Mutational analysis of a minibinder against a hydrogenase maturation protease

The target was a hydrogenase maturation protease from Eubacteriales.

Target sequence: MDNKQRNPAYEIIILGLGNPLMSDDGIGVFVADELKKMEWPPQLLIIEVGTSVFYYLQEISQARHVIAIDAFQAGGNPGCVYRLDIEDVVDCPEQDAHGISLPGIVKLARSTTGFPEAITIYGVEPEKLDFGEGLTFTAKSAVPKLISLLKDDIQKLISYNQG

Starting binder sequence: MVEVLKAEGLSEEEVKELGRKAVEIAEKYPDNYLEMIKGFIRLLGPVFSDEGAIIFVRKEDGDWVELSAKRTKDGKTKQLTIRVKLKQ

This is the structural model for those sequences.
Amino acid sequence: MDNKQRNPAYEIIILGLGNPLMSDDGIGVFVADELKKMEWPPQLLIIEVGTSVFYYLQEISQARHVIAIDAFQAGGNPGCVYRLDIEDVVDCPEQDAHGISLPGIVKLARSTTGFPEAITIYGVEPEKLDFGEGLTFTAKSAVPKLISLLKDDIQKLISYNQG
Amino acid sequence: MVEVLKAEGLSEEEVKELGRKAVEIAEKYPDNYLEMIKGFIRLLGPVFSDEGAIIFVRKEDGDWVELSAKRTKDGKTKQLTIRVKLKQ
């Protein structure tokens, strides 16, 4: 069966990842919450996932493009913003060691529906990952830039498919 | 092998050295894309640290990795986009 010929329910799913109780590890959930305050077309689904991405397997399997937002400790300066386009799930950064990771969920989703076709990871280099609610000033200062980049991606992806 | 697609606000010597180091990183992590990305971020971070977004784009066949970083401060732009050929 060729599931790649079906239209997915969503053109984009945005996944806010991470633990809001661990300082800058909450950046993905924070940004997803900020995005949900804006008006978006129905082709975009935004989910504040937190740490249990497996719970959203069905939604992920019905989206053409996954955009994940998370803290990404890569050895850069705190507050730096990263954007990674991933086509092969083996190259996808690990999110959490609690169980099934985002790469594993996407692989399973693709085997079921053929979706998602692509993954973009937005990362923010954390300043603090210890217990604590709320983002550091450094991580919070990256949020406007990150939202601007996300808006550009959303506009391009939805406009391309509507044209 | 490295191709420079865009360079702005960097000297010719800086661009050449960054390209050389990017090739070294790609050769160091031929089978570990995540560690290669972290290497590229550590390379570009000091150069673009103030307000930089470090953007990596991978080609579909996996033969090339595109690195893009940009910073604009006080109307002045520092930008680099390069492609690095992955080893077979």
């Amino acid at each position: 069966m060729d599931n790649k010929q079906r239209n997915p329910a969503y053109e984009i799913i945005i996944l806010g990842l991470g633990n809001p109780l661990m300082s800058d590890d909450g950046i993905g959930v924070f940004v997803a919450d900020e995005l949900k305050k804006m008006e978006w077309p129905p082709q975009l689904l935004i989910i504040e996932v937190g740490t249990s991405v497996f719970y959203y397997l069905q939604e992920i399997s019905q989206a053409r493009h996954v955009i994940a937002i998370d803290a990404f400790q890569a050895g850069g300066n705190p507050g730096c913003v990263y954007r990674l386009d991933i086509e092969d799930v083996v190259d996808c950064p690990e999110q959490d060691a609690h169980g099934i990771s985002l790469p594993g969920i996407v692989k399973l989703a693709r085997s079921t529906t053929g979706f998602p076709e692509a993954i973009t990871i937005y990362g923010v280099e954390p300043e603090k990952l210890d217990f604590g609610e709320g983002l550091t000033f450094t991580a919070k200062s990256a949020v406007p830039k990150l939202i601007s980049l996300l808006k550009d991606d959303i506009q391009k992806l939805i406009s391309y498919n509507q044209g | 092998m490295v191709e420079v697609l865009k360079a702005e606000g960097l000297s010719e010597e800086e661009v050449k050295e960054l390209g050389r180091k990017a090739v070294e990183i790609a050769e160091k992590y031929p089978d570990n894309y995540l560690e290669m990305i972290k290497g590229f971020i550590r390379l570009l971070g000091p150069v673009f640290s103030d307000e930089g977004a470090i953007i990596f784009v991978r080609k579909e066949d996996g033969d090339w990795v595109e690195l893009s970083a940009k910073r604009t401060k006080d109307g002045k732009t520092k930008q680099l986009t390069i492609r690095v050929k992955l080893k077979q």

All structures and outcomes described here were computational predictions, and none was tested experimentally.

The D50G+A53S+F56H+V57I mutant was predicted to be a stronger binder than the starting design. In the binder's second strand, Ile57 formed backbone hydrogen bonds with target Arg83 and Asp85 and packed against Leu84, whereas valine had only grazed Asp85. His56 rested on target Arg83 and hydrogen-bonded to Asp85, which a phenylalanine side chain cannot do. The loop residues Gly50 and Ser53 made little or no contact. Closer strand pairing may explain the gain, although no mutation was isolated. This mutant became the parent sequence, the best design so far and the basis for subsequent mutations.

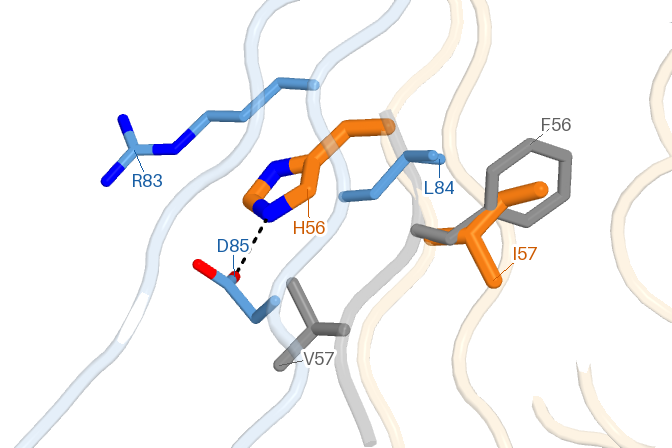
V57I and F56H, with the old binder superposed on the new pose, showing old side chains in gray, new ones in orange and target Arg83, Leu84 and Asp85 in blue. The close-ups each come from a single predicted structure, whose polar contacts are dashed; a bond that most other predictions lack is treated as absent in the text.

The affinity of I37M+K38R+I55M+I57V was estimated to be far lower than that of the parent sequence. In the binder's second helix, Met37 lost target Phe72, and Arg38 exchanged packing on Ala74 for a hydrogen bond to the Gln73 backbone. In the strand, Met55 lost target Cys80 and its backbone pairing with Val81, while Val57 lost Leu84. The new polar contacts apparently could not offset this widespread loss of packing.

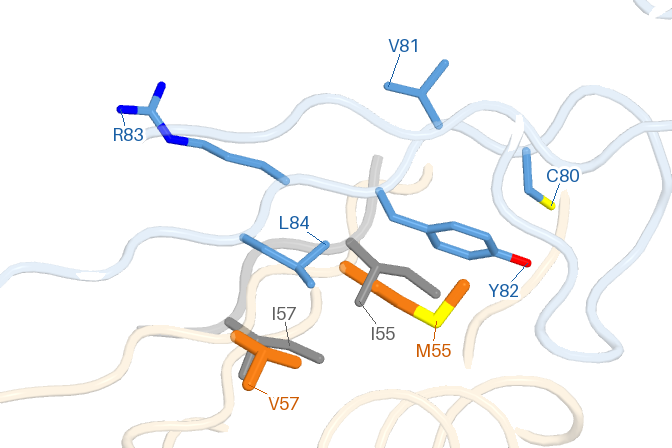
I55M and I57V beside target residues Cys80 to Leu84.

The G45S mutant was predicted to bind the target better. Gly45, in the binder's second helix, had only brushed target Asn77. Serine packed against Gly76 and hydrogen-bonded with Asn77, including its backbone, suggesting that a small polar side chain suited this exposed loop. The mutation was carried forward.

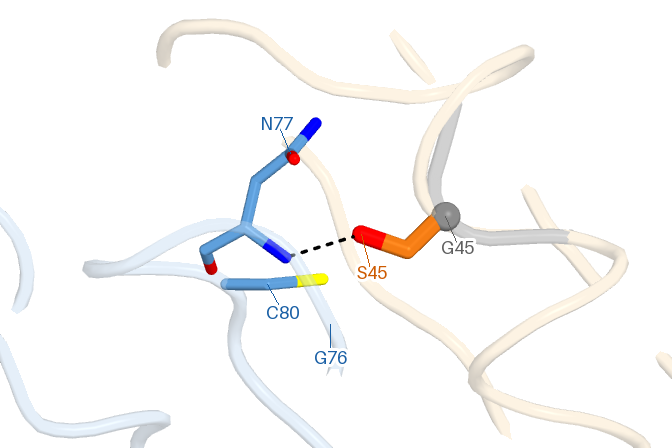
G45S with target Gly76, Asn77 and Cys80.

Relative to the updated parent sequence, I41Y+I57E was a much weaker binder in the predictions. No reliable binding arrangement emerged. Binder Ile41 had lain against target Phe72, Ala74 and Tyr82, where tyrosine may have been too bulky, and Glu57 replaced a hydrophobic partner of target Leu84 with a charge. Either could have been responsible.

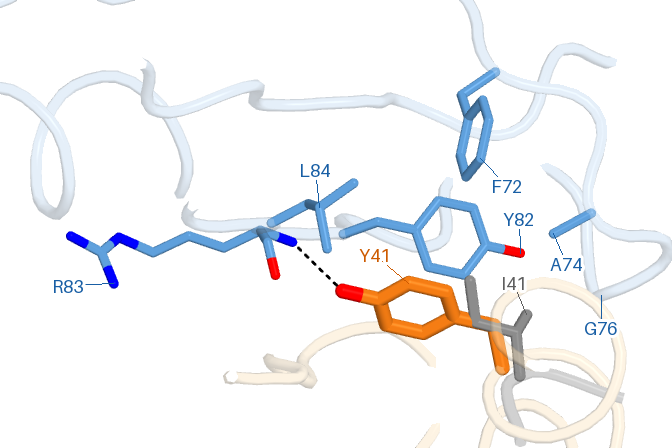
I41Y amid target Phe72, Ala74, Tyr82 and Leu84.

Estimated affinity for L34Y+I41V+G52Q+S53K fell far below that of the parent sequence. On the binder helix, Tyr34 kept target Phe72 and added Pro103, but the shorter Val41 no longer reached Phe72. In the binder loop, Gln52 made only glancing contacts, while Lys53 engaged target Asn77, Cys80 and Val81. Binder Ser45 and Ser49 lost their packing on target Gly76 and Asn77, and these losses may have outweighed the additions.

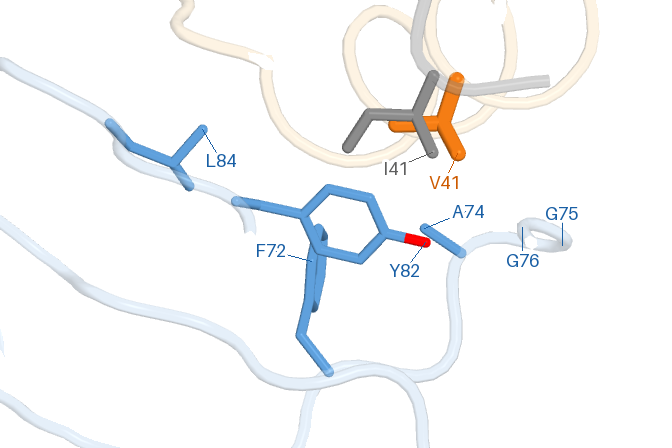
I41V near target Phe72, Ala74 and Tyr82.

The I54A+I57E mutant was predicted to bind far worse, and could not be placed on the target with confidence. Binder Ile54 had packed against target Val81 and Leu149, a span probably too great for alanine. Glu57 again removed the hydrophobic side chain facing target Leu84, so the effect of Ala54 remained unresolved.

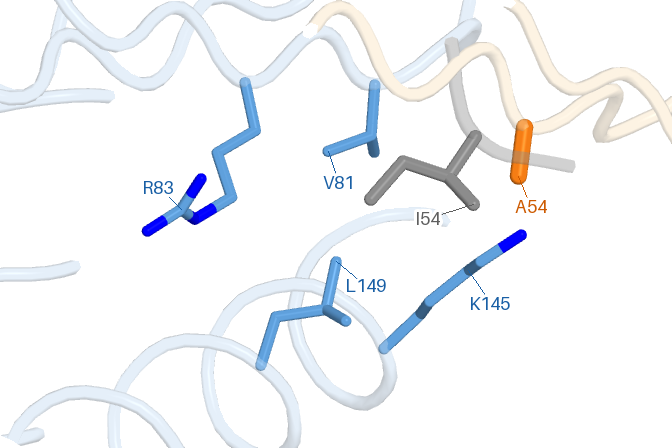
I54A with target Val81, Arg83, Lys145 and Leu149.

I57V alone was modelled as about as effective a binder as the parent sequence, which was retained. Valine preserved both the backbone bonds to target Arg83 and Asp85 and the packing on Leu84. Either branched hydrophobic residue thus appeared adequate, and this mutation by itself was unlikely to explain the earlier decline of I37M+K38R+I55M+I57V.

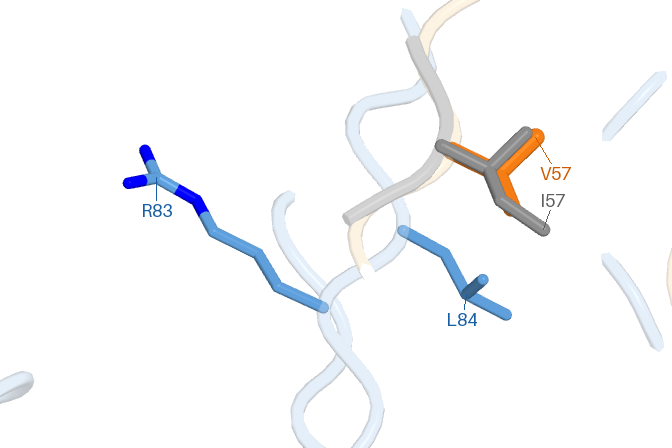
I57V beside target Arg83 and Leu84.

The affinity of I41K+H56F was estimated to be much lower than that of the parent sequence, with no dependable pose. Lys41 placed a charge where the binder had met the largely nonpolar surface of target Phe72, Ala74 and Tyr82. Phe56 replaced the histidine lying on target Arg83. Burial of the lysine was a plausible cause, but the mutations were not separated.

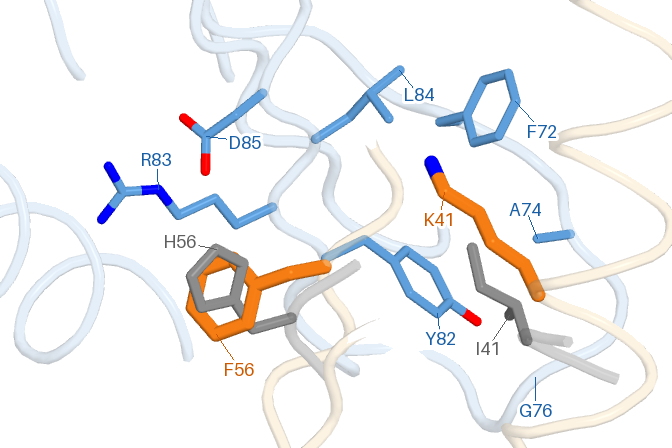
I41K and H56F with target Phe72, Ala74 and Tyr82 to Asp85.

The single mutant I57E was predicted to bind far worse. Glu57 lost the packing on target Leu84 and scarcely contacted Arg83 or Asp85. The binder shifted, so that its Ile54 and His56 took over the backbone pairing with those residues, and packing on target Val81, Leu149 and Cys80 was lost. A negative charge seemed poorly suited to a site between a leucine and an aspartate, and could alone have accounted for both earlier Glu57 results.

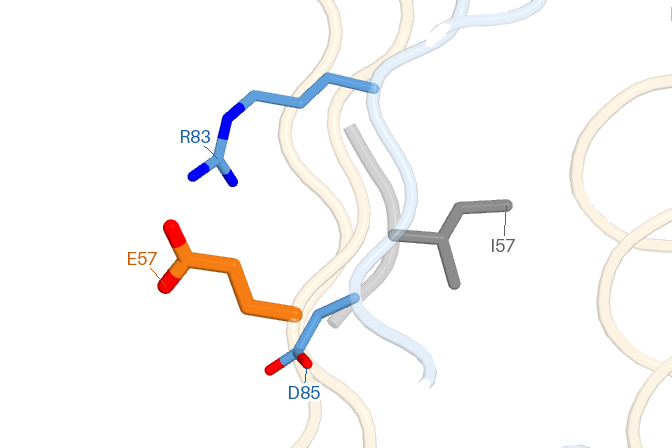
I57E near target Arg83 and Asp85, with the old binder superposed on the new pose.

Compared with the parent sequence, I55L was a weaker predicted binder. Leucine maintained the backbone bonds to target Val81 and Arg83 and the packing on Tyr82, but lost Cys80. As the two side chains are isomers, shape probably mattered, and isoleucine's branching near the backbone also favors strand conformations.

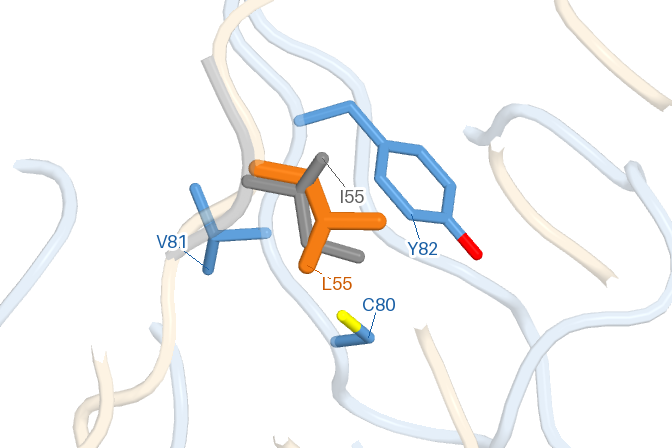
I55L against target Cys80, Val81 and Tyr82.

The affinity of Y33M+E51P was estimated to be higher than that of the parent sequence. Binder Tyr33 had packed on target Val89, whereas methionine only skimmed Ile86 and Asp88, and loop position 51 had no persistent contact before or after. Binder Lys59 gained a backbone hydrogen bond to target Asp85, extending the strand pairing. Proline may have stiffened the loop, but the direct contacts did not explain the gain. Both mutations were carried forward.

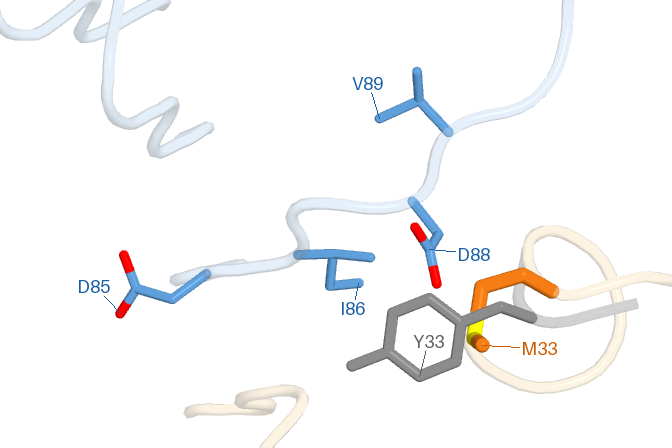
Y33M near target Asp85, Ile86, Asp88 and Val89.

The I25V+I54V mutant was predicted to bind about as well as this new parent sequence and was not adopted. Position 25, in the binder's first helix, remained out of contact. Val54 packed on target Val81 where isoleucine had packed on Leu149, apparently trading one hydrophobic contact for another.

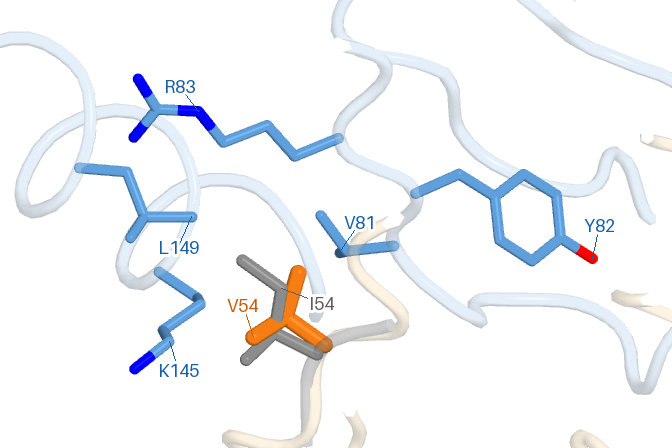
I54V with target Val81, Arg83, Lys145 and Leu149.

I37K+R42M was modelled as a far weaker binder than the parent sequence. Binder Ile37 had contacted target Phe72, Leu84 and Ile86; lysine kept only Leu84 and added a hydrogen bond to the Asp85 backbone. Met42 packed on target Ala74 but lost arginine's hydrogen bond to that backbone and its contact with Gly75. The pose shifted and neighboring helix residues lost packing, consistent with disruption of a hydrophobic anchor.

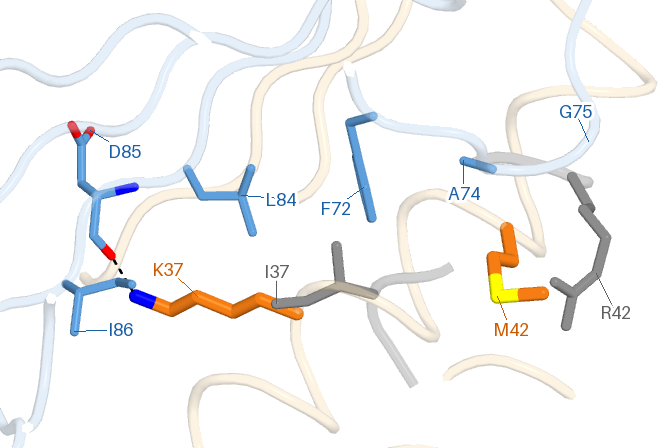
I37K and R42M with target Phe72, Ala74, Gly75 and Leu84 to Ile86.

The estimated affinity of I37R+R42S was also far below that of the parent sequence. Arg37 retained target Leu84 but lost Phe72 and Ile86, and Ser42 made only marginal contact with Ala74 and Gly75. As in the preceding mutant, a charge entered a hydrophobic patch while a long hydrogen-bond donor was removed, so the two effects could not be distinguished.

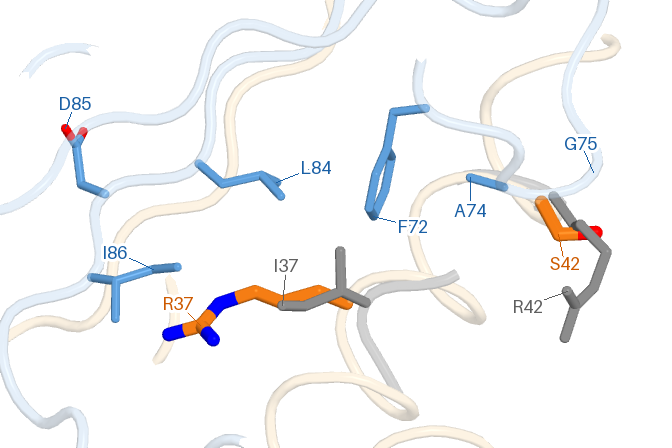
I37R and R42S with target Phe72, Ala74, Gly75 and Leu84 to Ile86.

The I41V+S45N+S53F+I57V mutant bound much worse in the predictions. Val41 again fell short of target Phe72, and Asn45 lost serine's packing on Gly76 and hydrogen bond to Asn77. Binder Arg42 and Ser49 also lost their hydrogen bonds to this target loop. Phe53 gained target Cys80 and Val57 kept its contacts, pointing to a loosened hold on the loop as the likelier cause.

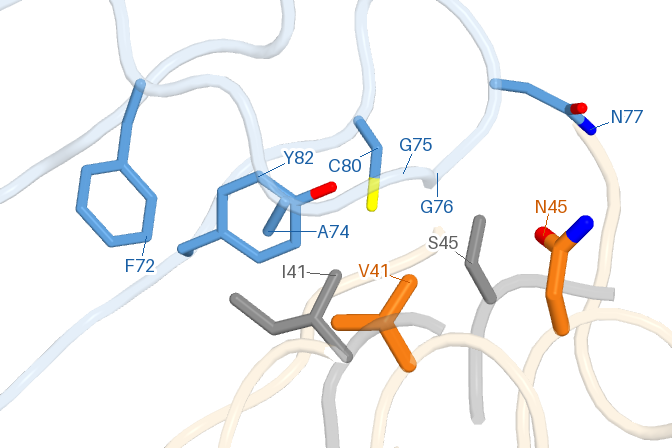
I41V and S45N with target Phe72, Ala74 to Asn77, Cys80 and Tyr82.

Relative to the parent sequence, I37F+K38Q was predicted to be a weaker binder. Although hydrophobic, Phe37 kept only target Leu84, losing Phe72 and Ile86. Gln38 preserved lysine's packing and added a hydrogen bond to the target Gln73 backbone. Binder Leu34, Arg42 and Ser45 also lost contacts, suggesting that the rigid ring may have unsettled the helix.

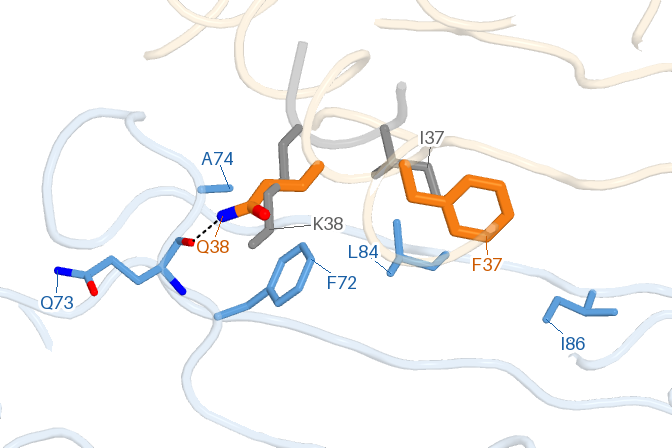
K38Q and I37F with target Phe72, Gln73, Ala74, Leu84 and Ile86.

The affinity of S49F+I54L+I55A+K59L was estimated to be far lower than that of the parent sequence. Phe49 exchanged a hydrogen bond to target Asn77 for packing on Gly76 and Cys80, and binder Ser45 lost its hold on that loop. Ala55 lost target Tyr82. Leu54 added target Val81, while Leu59 added Leu84 and backbone pairing with Glu87 but gave up the salt bridge to Asp88. The extra hydrophobic contacts seemingly did not compensate.

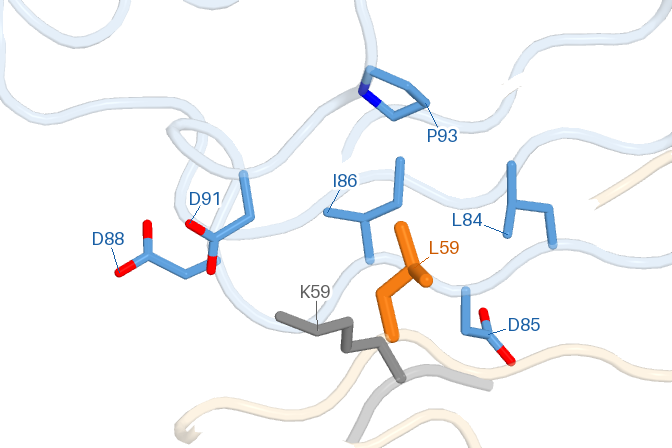
K59L near target Leu84, Asp85, Ile86 and Asp88.

The I55V mutant was predicted to bind far worse. Valine retained the backbone bonds to target Val81 and Arg83 and the packing on Tyr82, so the contacts did not explain the decline. Together with I55L, the result suggested that both the length and the branching of isoleucine mattered.

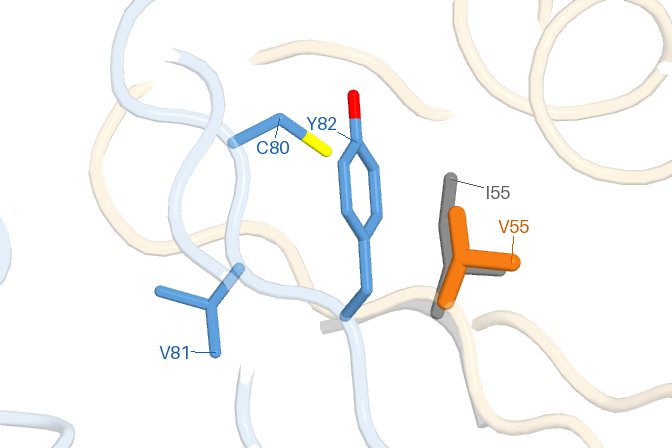
I55V against target Cys80, Val81 and Tyr82.

The best design overall was the last parent sequence, carrying Y33M+G45S+D50G+E51P+A53S+F56H+V57I. It was predicted to bind far better than the starting design, with a confidently modelled interface.

Final binder sequence: MVEVLKAEGLSEEEVKELGRKAVEIAEKYPDNMLEMIKGFIRLLSPVFSGPGSIIHIRKEDGDWVELSAKRTKDGKTKQLTIRVKLKQ

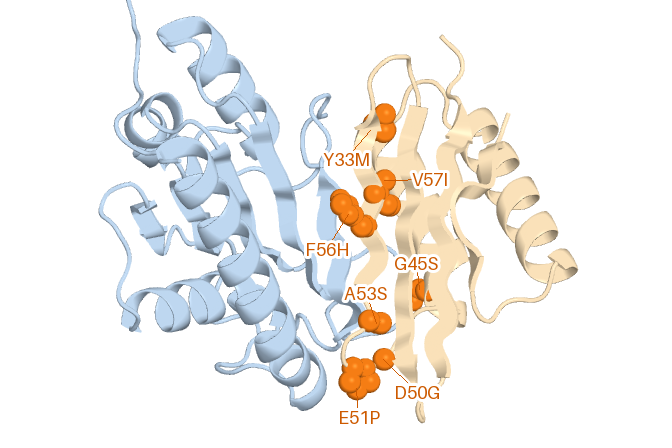
The final complex, with the target in pale blue, the binder in pale orange and side chains differing from the start as orange spheres.

The predictions favored a binder strand paired along target Val81 to Asp85, with a helix covering the adjacent hydrophobic surface. In the strand, they favored isoleucine specifically at position 55, against target Tyr82, and isoleucine or valine at positions 54 and 57, against target Leu149 or Val81 and against Leu84, respectively. Binder His56 and Lys59 supplied polar partners for target Asp85 and Asp88. In the helix, the favored residues were Ile37 and Ile41, covering target Phe72, Ala74, Tyr82, Leu84 and Ile86, supported by Leu34 and Lys38. The target loop from Ala74 to Asn77 was best served by hydrogen bonds from binder Arg42, Ser45 and Ser49.

The predictions most clearly disfavored glutamate at binder position 57 and leucine or valine at position 55. Charged or aromatic residues at 37 and 41, valine at 41 and replacement of the loop-binding residues also accompanied weaker predicted binding, although these were examined only in combination with other mutations.